# Reshaping a minibinder for the nucleotidase SurE

Our target is the 5'-nucleotidase SurE from Bacteroidota. The site combines strands bearing aromatic side chains with loops rich in polar and charged residues.

Target sequence: MKKPLILVVNDDGIKAKGIRHLIKIMNDFGDVIVVAPNKPQSAMSHAISIEKVLRCDKVNINNGPQQEYSCNGTPADCVKLALNKILLRKPDLIVSGINHGSNSSINVIYSGTVGAAIEGALVGIPAIAFSLLDYSSDANFDESEYYIRKIVTNIIANQFENNICLNVNFPKSIKNKKLKGVKICRQANANWEEEFDERIDPKGNKYYWLTGNFVNYDKKTDTDEWALSNHYVSVVPINFDLTDYSSLNSLNLLLDE

Starting binder, 63 residues in three helices: MLTKEEQEDYIGERIMPQVQHLYYDEGYTPEELEIMLRELYDDDAFAQRVFNGREARAKQQAQ

Backbone model:
Amino acid sequence: MKKPLILVVNDDGIKAKGIRHLIKIMNDFGDVIVVAPNKPQSAMSHAISIEKVLRCDKVNINNGPQQEYSCNGTPADCVKLALNKILLRKPDLIVSGINHGSNSSINVIYSGTVGAAIEGALVGIPAIAFSLLDYSSDANFDESEYYIRKIVTNIIANQFENNICLNVNFPKSIKNKKLKGVKICRQANANWEEEFDERIDPKGNKYYWLTGNFVNYDKKTDTDEWALSNHYVSVVPINFDLTDYSSLNSLNLLLDE
Amino acid sequence: MLTKEEQEDYIGERIMPQVQHLYYDEGYTPEELEIMLRELYDDDAFAQRVFNGREARAKQQAQ
Repeated sequence: MKKPLILVVNDDGIKAKGIRHLIKIMNDFGDVIVVAPNKPQSAMSHAISIEKVLRCDKVNINNGPQQEYSCNGTPADCVKLALNKILLRKPDLIVSGINHGSNSSINVIYSGTVGAAIEGALVGIPAIAFSLLDYSSDANFDESEYYIRKIVTNIIANQFENNICLNVNFPKSIKNKKLKGVKICRQANANWEEEFDERIDPKGNKYYWLTGNFVNYDKKTDTDEWALSNHYVSVVPINFDLTDYSSLNSLNLLLDE
Repeated sequence: MLTKEEQEDYIGERIMPQVQHLYYDEGYTPEELEIMLRELYDDDAFAQRVFNGREARAKQQAQ
């Protein structure tokens, strides 16, 4: 029987706890190839490397059936290199993550984790980005495993008319409280306020932290932020088509000659 | 309506990668980073969570 071929990527780097957990899960579903950055590549969005050459080395980080490659590029670079030079055939699935930190709402546009998934969807490969809203070193990925398996099982068992790309976010684990299930969501209208904090380092030089308060202006219950705050897994189907279709008619009336 | 703990989870996602950059790319020591974090938030528990996350990832990268 032919096993699925699964490409695993992330933005936190090939040695990050989240991707090691995801690789272990994916090894139960098929043949796994890992192509991931050699160091953290946070907030790279869909960036690709055009001002440097890429280098990619086969590595052995953990025992397991998977093949692993470490790349000096962005998450999108890793996917492109995998699809064009490393894999011997088109993968059946691309999974990105598990990201140490949420990529819900507006945070999605800055995410290299999501950018890697979108890169796969661009060429017709089902792609899923997984993120956990817990940046800490003791983050608990165990509850996410059940839902990762459920989602992956359903995606690989079905055929889709459109390019499928899922942005999946898990809320932080809460003692004695289980995840309530899965919600299919839209992005909440939320944003960051009061960013940047100026400091002086121990060497006497100015520097700036990107800080802020995350503010959810969206009161609707069909949003990713509502799902996360109510202890659901949030699944947002996403698209690389950035067109605002709702504005086309008004702009035609205003600007079209 | 984010609680303080929920807000810290979102803010920590921003702060952690910046700490990693200072460590990996600019060569700041753990001692310097701890000082910088405690000055930023004046919250020992939050600062320690961020610092411990960076250290754990650094140990994994070194192996």

All structures here are models, and the binding effects estimated from them await experimental testing. Each mutant is built on and compared with the current lead, initially the starting binder, and its mutations carry forward only if it takes over.

## Q7M, E13Q and Y24W

Binder Glu13 rests against target Tyr135 and binder Tyr24 against target Pro40, while Gln7 has no regular partner. What happens when all three change?

Predicted binding is sharply reduced, and the binder cannot be placed reliably. Losing the charge or enlarging the ring may be responsible.

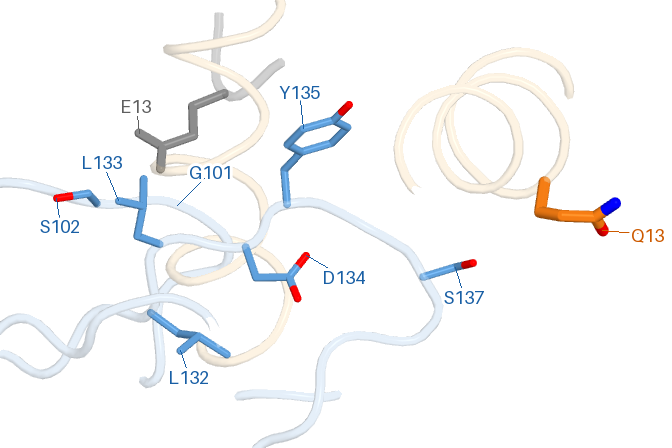
E13Q overlaid on the earlier pose near target Ser102 and Tyr135, with the old side chain gray, the new one orange and target residues blue. In every panel, a dashed line is a polar contact in that particular model; the discussion ignores those that don't recur across predictions.

## D25W, G53Y and R57Q

In the binder, Gly53 and Arg57 make no lasting contact, while Asp25 forms a salt bridge with target Lys39. How does a more aromatic, less charged surface fare?

It is expected to hurt. No dependable pose emerges, so the lost bridge is only one candidate cause.

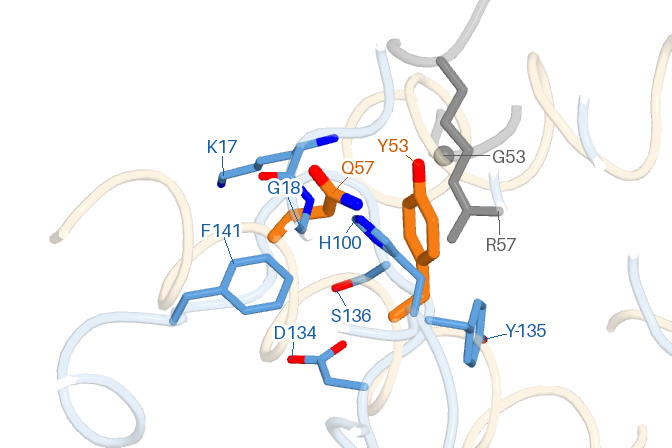
R57Q and G53Y overlaid on the earlier pose, with target Lys17, His100 and Tyr135.

## I11V, Y41F and Q60E

Binder Ile11, Tyr41 and Gln60 all lack consistent target contacts. Do modest changes here matter?

They do: predicted binding falls steeply and the pose becomes uncertain. The contacts do not explain why.

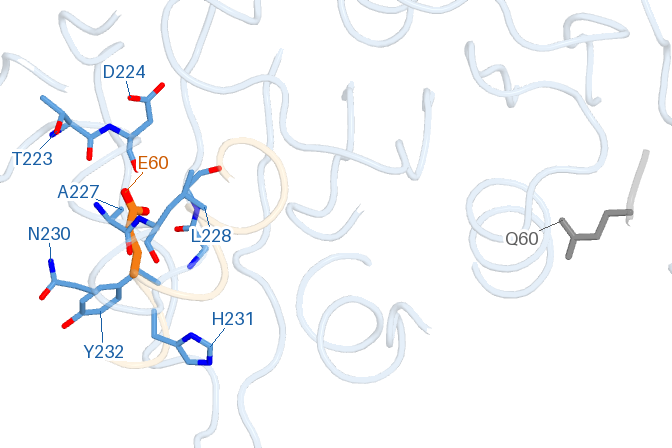
Q60E overlaid on the earlier pose, with target Asp224, Leu228 and His231.

## R14K, R57K and A62G

Binder Arg14 lies against target Trp192, Leu210 and Thr211, hydrogen bonding to the Thr211 backbone. Binder Arg57 and Ala62 are unengaged. Can lysine stand in for arginine?

In this combination, predicted binding is reduced, with no clear pose. Lysine keeps the charge but lacks the flat guanidinium group, which may suit this patch.

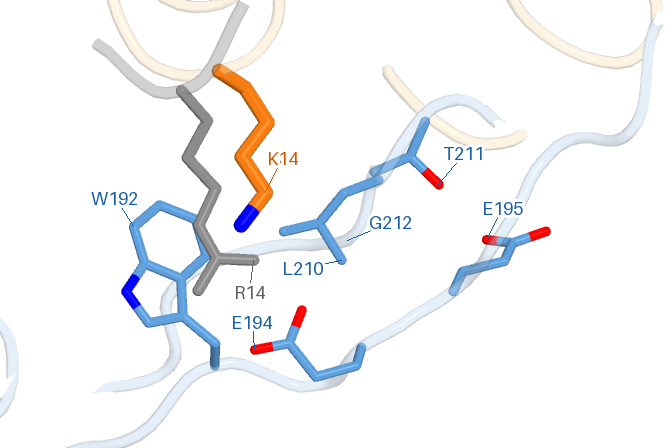
R14K beside target Trp192, Glu195, Leu210 and Thr211.

## E8R, R14E and L40E

Binder Leu40 touches target Trp209, binder Arg14 occupies the patch around target Trp192, and binder Glu8 is free. What do two charge reversals and an added acid bring?

They are expected to hurt badly, and the pose is unresolved. Carboxylates are plausibly poor replacements beside these tryptophans.

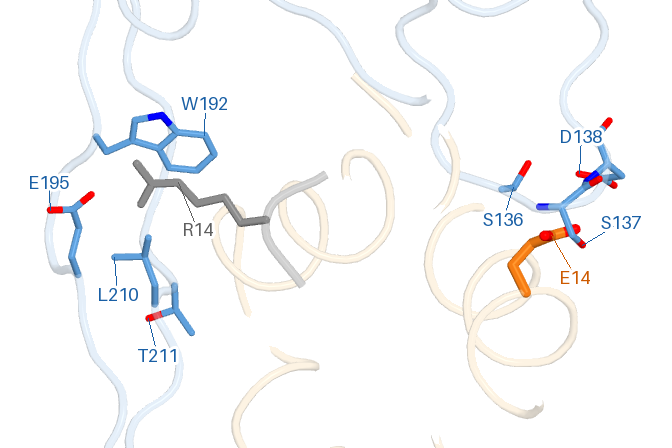
R14E overlaid on the earlier pose near target Trp192 and Glu195.

## R14G, N52E and Q63E

Binder Asn52 and Gln63 have no regular partners. What if both become acidic while Arg14 gives up the side chain that meets target Trp192?

Predicted binding is greatly reduced, leaving no trustworthy pose. Glycine probably sacrifices packing and may also loosen the first helix.

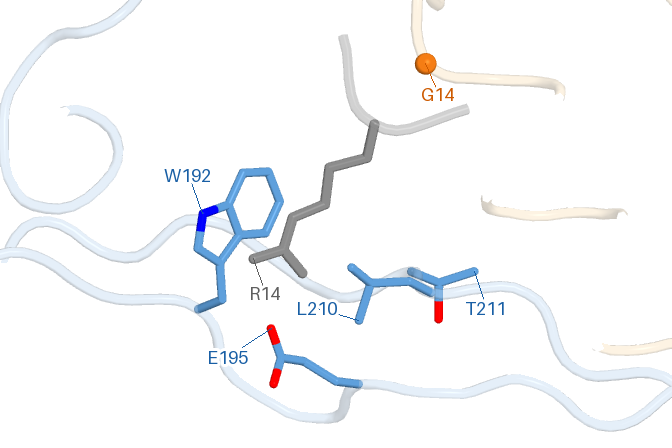
R14G overlaid on the earlier pose near target Trp192 and Leu210.

## G12F, V19M and E32M

Binder Gly12 grazes target Tyr135, while binder Val19 and Glu32 meet target Trp209 and Pro202, respectively. Is there room for more nonpolar bulk?

Modeled binding is reduced and the placement is doubtful. Crowding at position 12 or 19 is one possible reason.

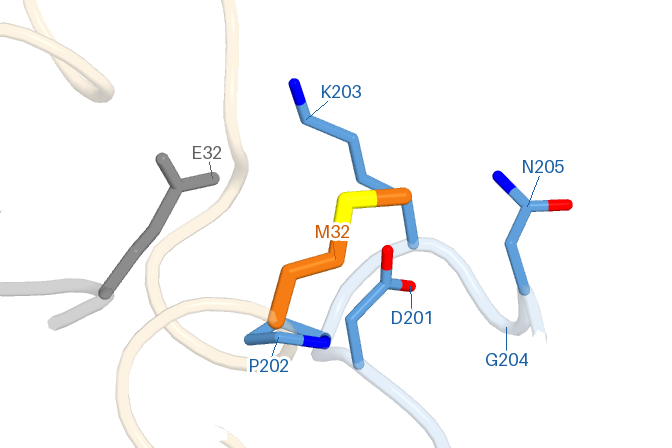
E32M overlaid on the earlier pose near target Asp201, Pro202 and Lys203.

## Q7M, Y24W and N52D

Of binder Gln7, Tyr24 and Asn52, only the tyrosine has a regular partner, target Pro40. How do Q7M and Y24W fare with N52D in place of E13Q?

Predicted binding again drops sharply, without a reliable pose. Suspicion falls on the shared pair, though neither mutation is tested alone.

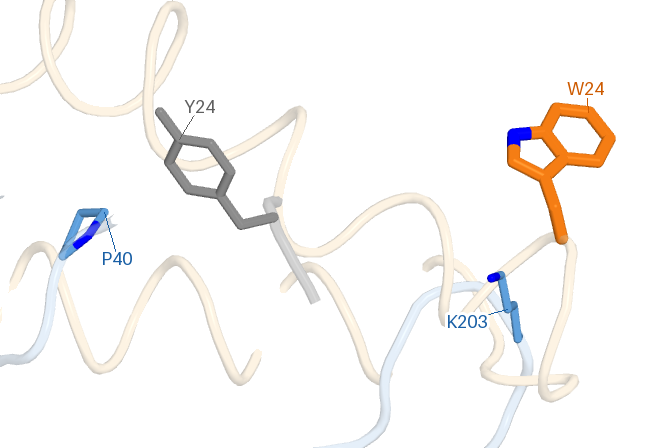
Y24W overlaid on the earlier pose, with target Pro40 and Lys203.

## L2V, R14Y and Q60A

Binder Leu2 and Gln60, both unengaged, shrink in this mutant. Can an aromatic ring meanwhile replace Arg14 against target Trp192?

The set is expected to hurt severely, and no convincing pose appears. Every replacement of Arg14 has accompanied a loss, suggesting that both its shape and charge matter, although other mutations always came along.

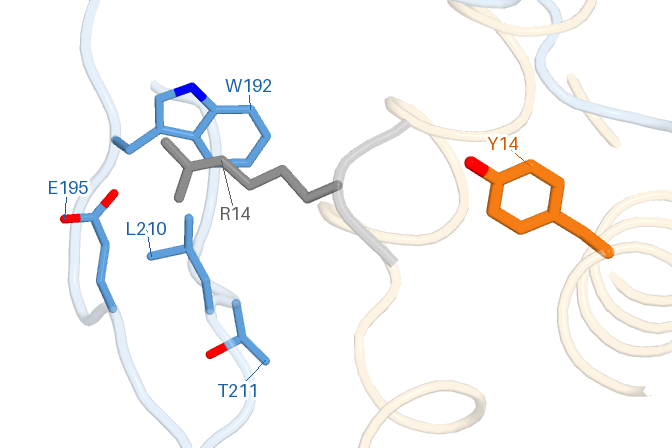
R14Y overlaid on the earlier pose near target Trp192 and Thr211.

## L2Y, M36I and R57H

Binder Met36 lies against target Pro202 and Tyr207, whereas binder Leu2 and Arg57 make no lasting contact. What follows from replacing all three?

Predicted binding is much reduced, and the arrangement is uncertain. Branched isoleucine may lack the reach of flexible methionine.

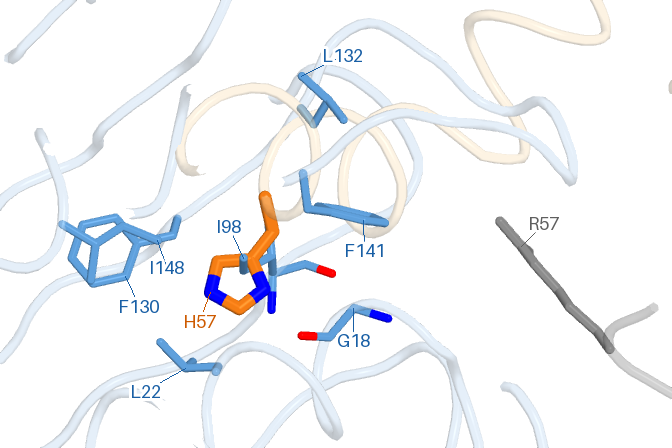
R57H overlaid on the earlier pose, with target Gly18, Leu132 and Phe141.

## Y10R, D25E and Q60E

Binder Tyr10 and Gln60 have no regular partners, and Asp25 pairs with target Lys39. What do two new charges and a longer acid do?

Predicted binding is greatly improved, and this mutant becomes the current lead. Binder Arg10 settles against target Leu133, Trp192 and Phe214 and forms a salt bridge with target Glu225. Binder Glu60 meets target Lys15, while binder Arg49 and Arg57 engage target Asp134 and Asp12. The bridge to target Lys39 disappears, as does the first helix's packing against target Pro40.

Arg10 looks the likeliest contributor, since arginine can lie along aromatic rings while reaching an acid, but its effect is not isolated.

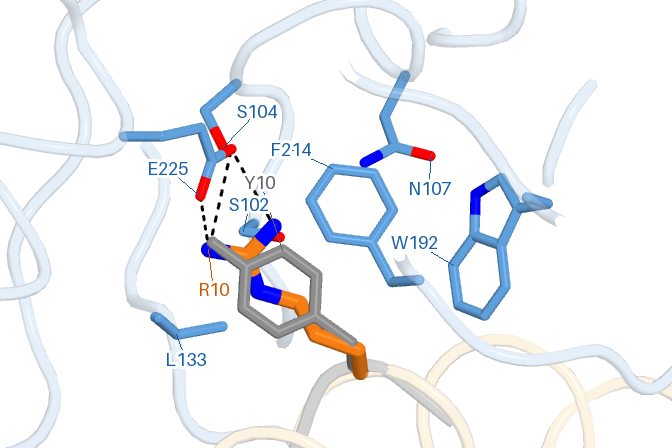
Y10R among target Leu133, Trp192, Phe214 and Glu225.

## Y28F, V50I and A56D

In the current lead, Tyr28 has no lasting contact, while Val50 and Ala56 just brush target Tyr135 and Ser137. How sensitive are these margins?

Predicted binding is strongly reduced, and the binder has no dependable placement. Such light contacts offer little explanation.

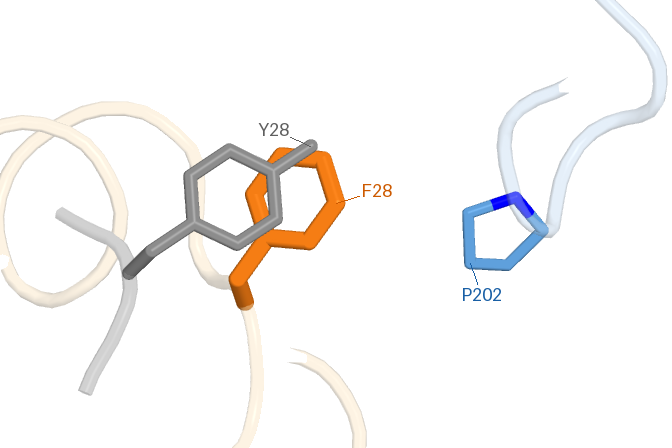
Y28F overlaid on the earlier pose near target Pro202.

## D9E, L40F and R49Q

Binder Asp9 pairs with target Lys172, close to target Asp134. Binder Leu40 touches target Asp197, Trp209 and Thr211, and binder Arg49 bridges to target Asp134 while contacting Tyr135 and Ser136 on the same loop. What comes of enlarging the first two and neutralizing the third?

A large reduction in predicted binding follows. Binder Glu9 gains hydrogen bonds to that loop's backbone and Phe40 reaches target Arg199, but Gln49 keeps only target Tyr135, and binder Glu5 loses its bridge to target Lys172. The lost ion pairs may outweigh the gains, especially with Glu9 still near a like charge.

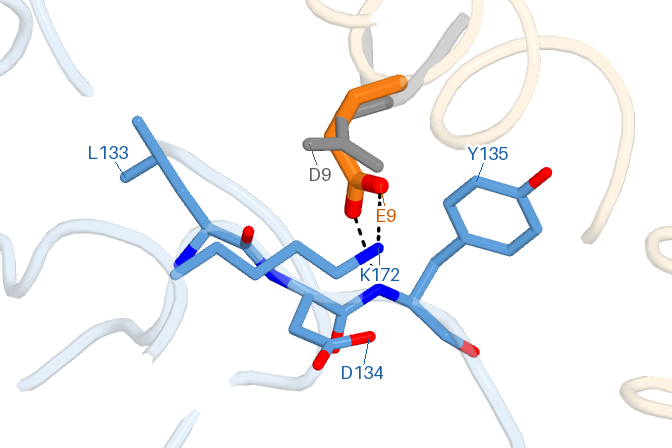
D9E beside target Leu133, Asp134, Tyr135 and Lys172.

## E5K, R57K and E60D

Binder Glu5 and Arg57 form salt bridges with target Lys172 and Asp12, and binder Glu60 touches target Lys15. What do one charge reversal and two conservative swaps yield?

They are expected to hurt. Binder Lys57 keeps its bridge and adds a hydrogen bond to the backbone of target His100, but binder Lys5 and Asp60 disengage. Repulsion at position 5 and shorter reach at 60 are plausible causes.

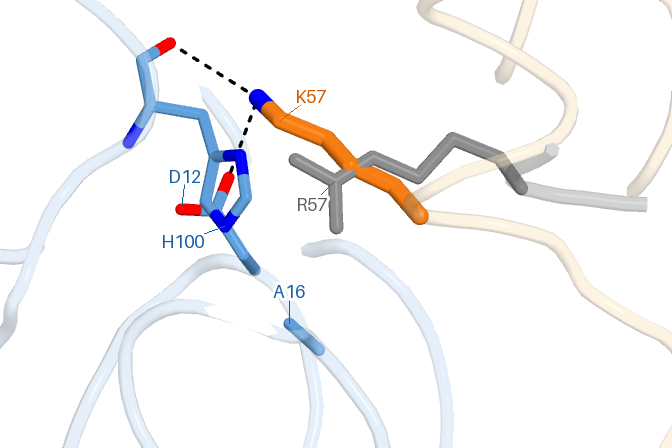
R57K beside target Asp12, Ala16 and His100.

## E5Q, I15H and R57L

Binder Ile15 rests on target Trp209. What if it turns polar while binder Glu5 and Arg57, the partners of target Lys172 and Asp12, lose their charges?

Predicted binding is reduced. Binder His15 stays on the tryptophan and adds hydrogen bonds to target Thr211 and the Leu210 backbone. However, both salt bridges vanish, along with that between binder Arg49 and target Asp134, which probably costs more than the new bonds return.

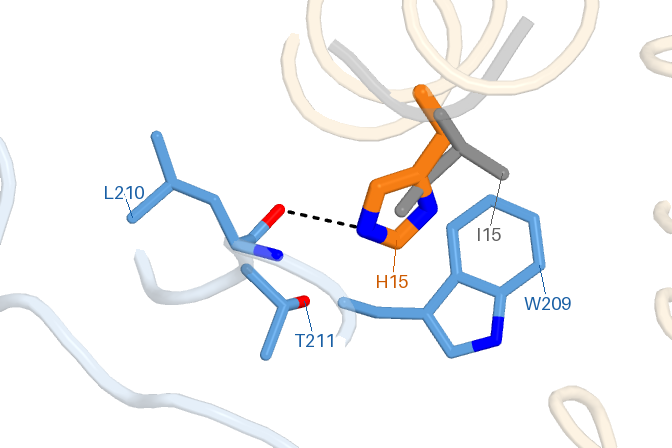
I15H beside target Trp209, Leu210 and Thr211.

## I11L, Y28F and N52E

Binder Ile11 skims target Trp192 and Gly212, binder Asn52 skims target Ser137, and binder Tyr28 is unengaged. Which way does this combination go?

Predicted binding is improved, and all three mutations join the current lead. Binder Leu11 fits against target Thr211 and Phe28 against target Asp201 and Lys203, while binder Glu52 remains peripheral. Binder Glu32 and Met36 also regain target Pro202.

Closer packing along this strand and loop is the likely benefit. Y28F also appeared in a much poorer mutant, so its companions seem to matter.

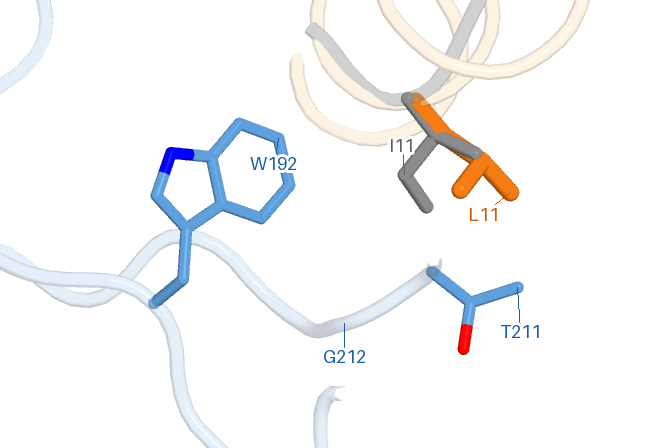
I11L beside target Trp192, Thr211 and Gly212.

## E8Q, V50I and G53A

Binder Val50 leans on target Tyr135, which binder Glu8 only grazes, and binder Gly53 brushes target Ser137. Does a little more bulk and one less charge make a difference?

Predicted binding is essentially unchanged, so the current lead stays. Binder Ala53 gains packing with target Tyr135 and Ser136, but binder Met16 leaves that tyrosine and binder Gln63 loses a hydrogen bond to target Lys15. Gains and losses may cancel.

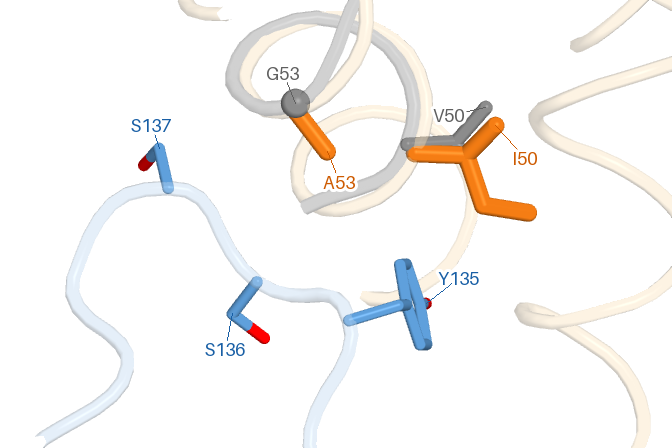
G53A and V50I beside target Tyr135, Ser136 and Ser137.

## G53A, E55K and A56D

Binder Ala56 sits against target Ser137, with Gly53 just within reach of it and Glu55 free. What happens when G53A comes with two changes of charge?

Modeled binding stays about the same, and the mutations are not kept. Binder Asp56 bridges to target Lys17 and Ala53 again meets target Tyr135 and Ser136, while binder Arg49 loses packing against that serine. The new bridge may do little more than repay the cost of shedding water.

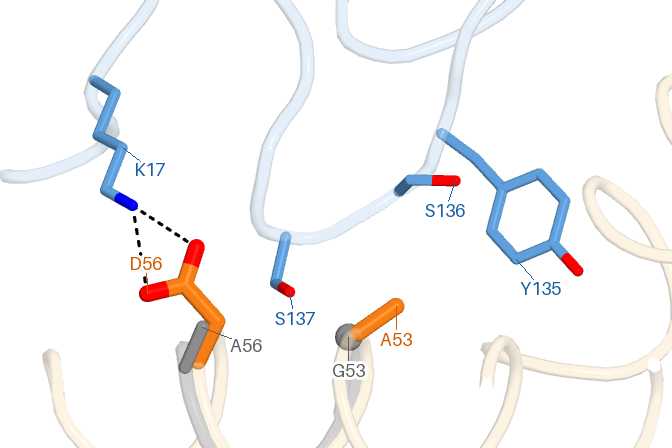
G53A and A56D beside target Lys17, Tyr135, Ser136 and Ser137.

## The final design

The best design overall carries Y10R, I11L, D25E, Y28F, N52E and Q60E. Its predicted binding is greatly improved over the start, and its interface is modeled with confidence.

Final sequence: MLTKEEQEDRLGERIMPQVQHLYYEEGFTPEELEIMLRELYDDDAFAQRVFEGREARAKEQAQ

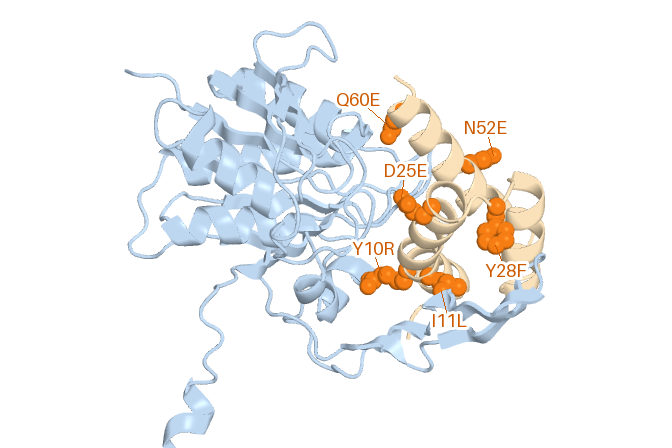
The final complex, with the target pale blue, the binder pale orange and side chains that differ from the start as orange spheres.

## What SurE wants from a binder

Because mutations came in groups, preferences at single positions are inferences. The predictions favor arginines at binder positions 10 and 14, both lying against target Trp192 and pairing with target Glu225 and Glu195, respectively. They favor aliphatic side chains at binder positions 15, 19, 22 and 40 around target Trp209, leucine at 11 against target Thr211, and nonpolar Phe28 and Met36 along the target's Pro202 loop.

Around this core, the models prefer complementary charges: binder acids at 5 and 9 for target Lys172, a positive residue at 57 for target Asp12, arginine at 49 beside the target's Asp134 loop, and glutamate at 60 near target Lys15. Binder Glu13 and Gln18 add hydrogen bonds to target Ser102 and Leu210.

The predictions argue against replacing binder Arg14, combining Q7M with Y24W, or giving up the salt bridges at binder positions 5 and 57. An added contact need not improve predicted binding, so weigh each against what is lost elsewhere.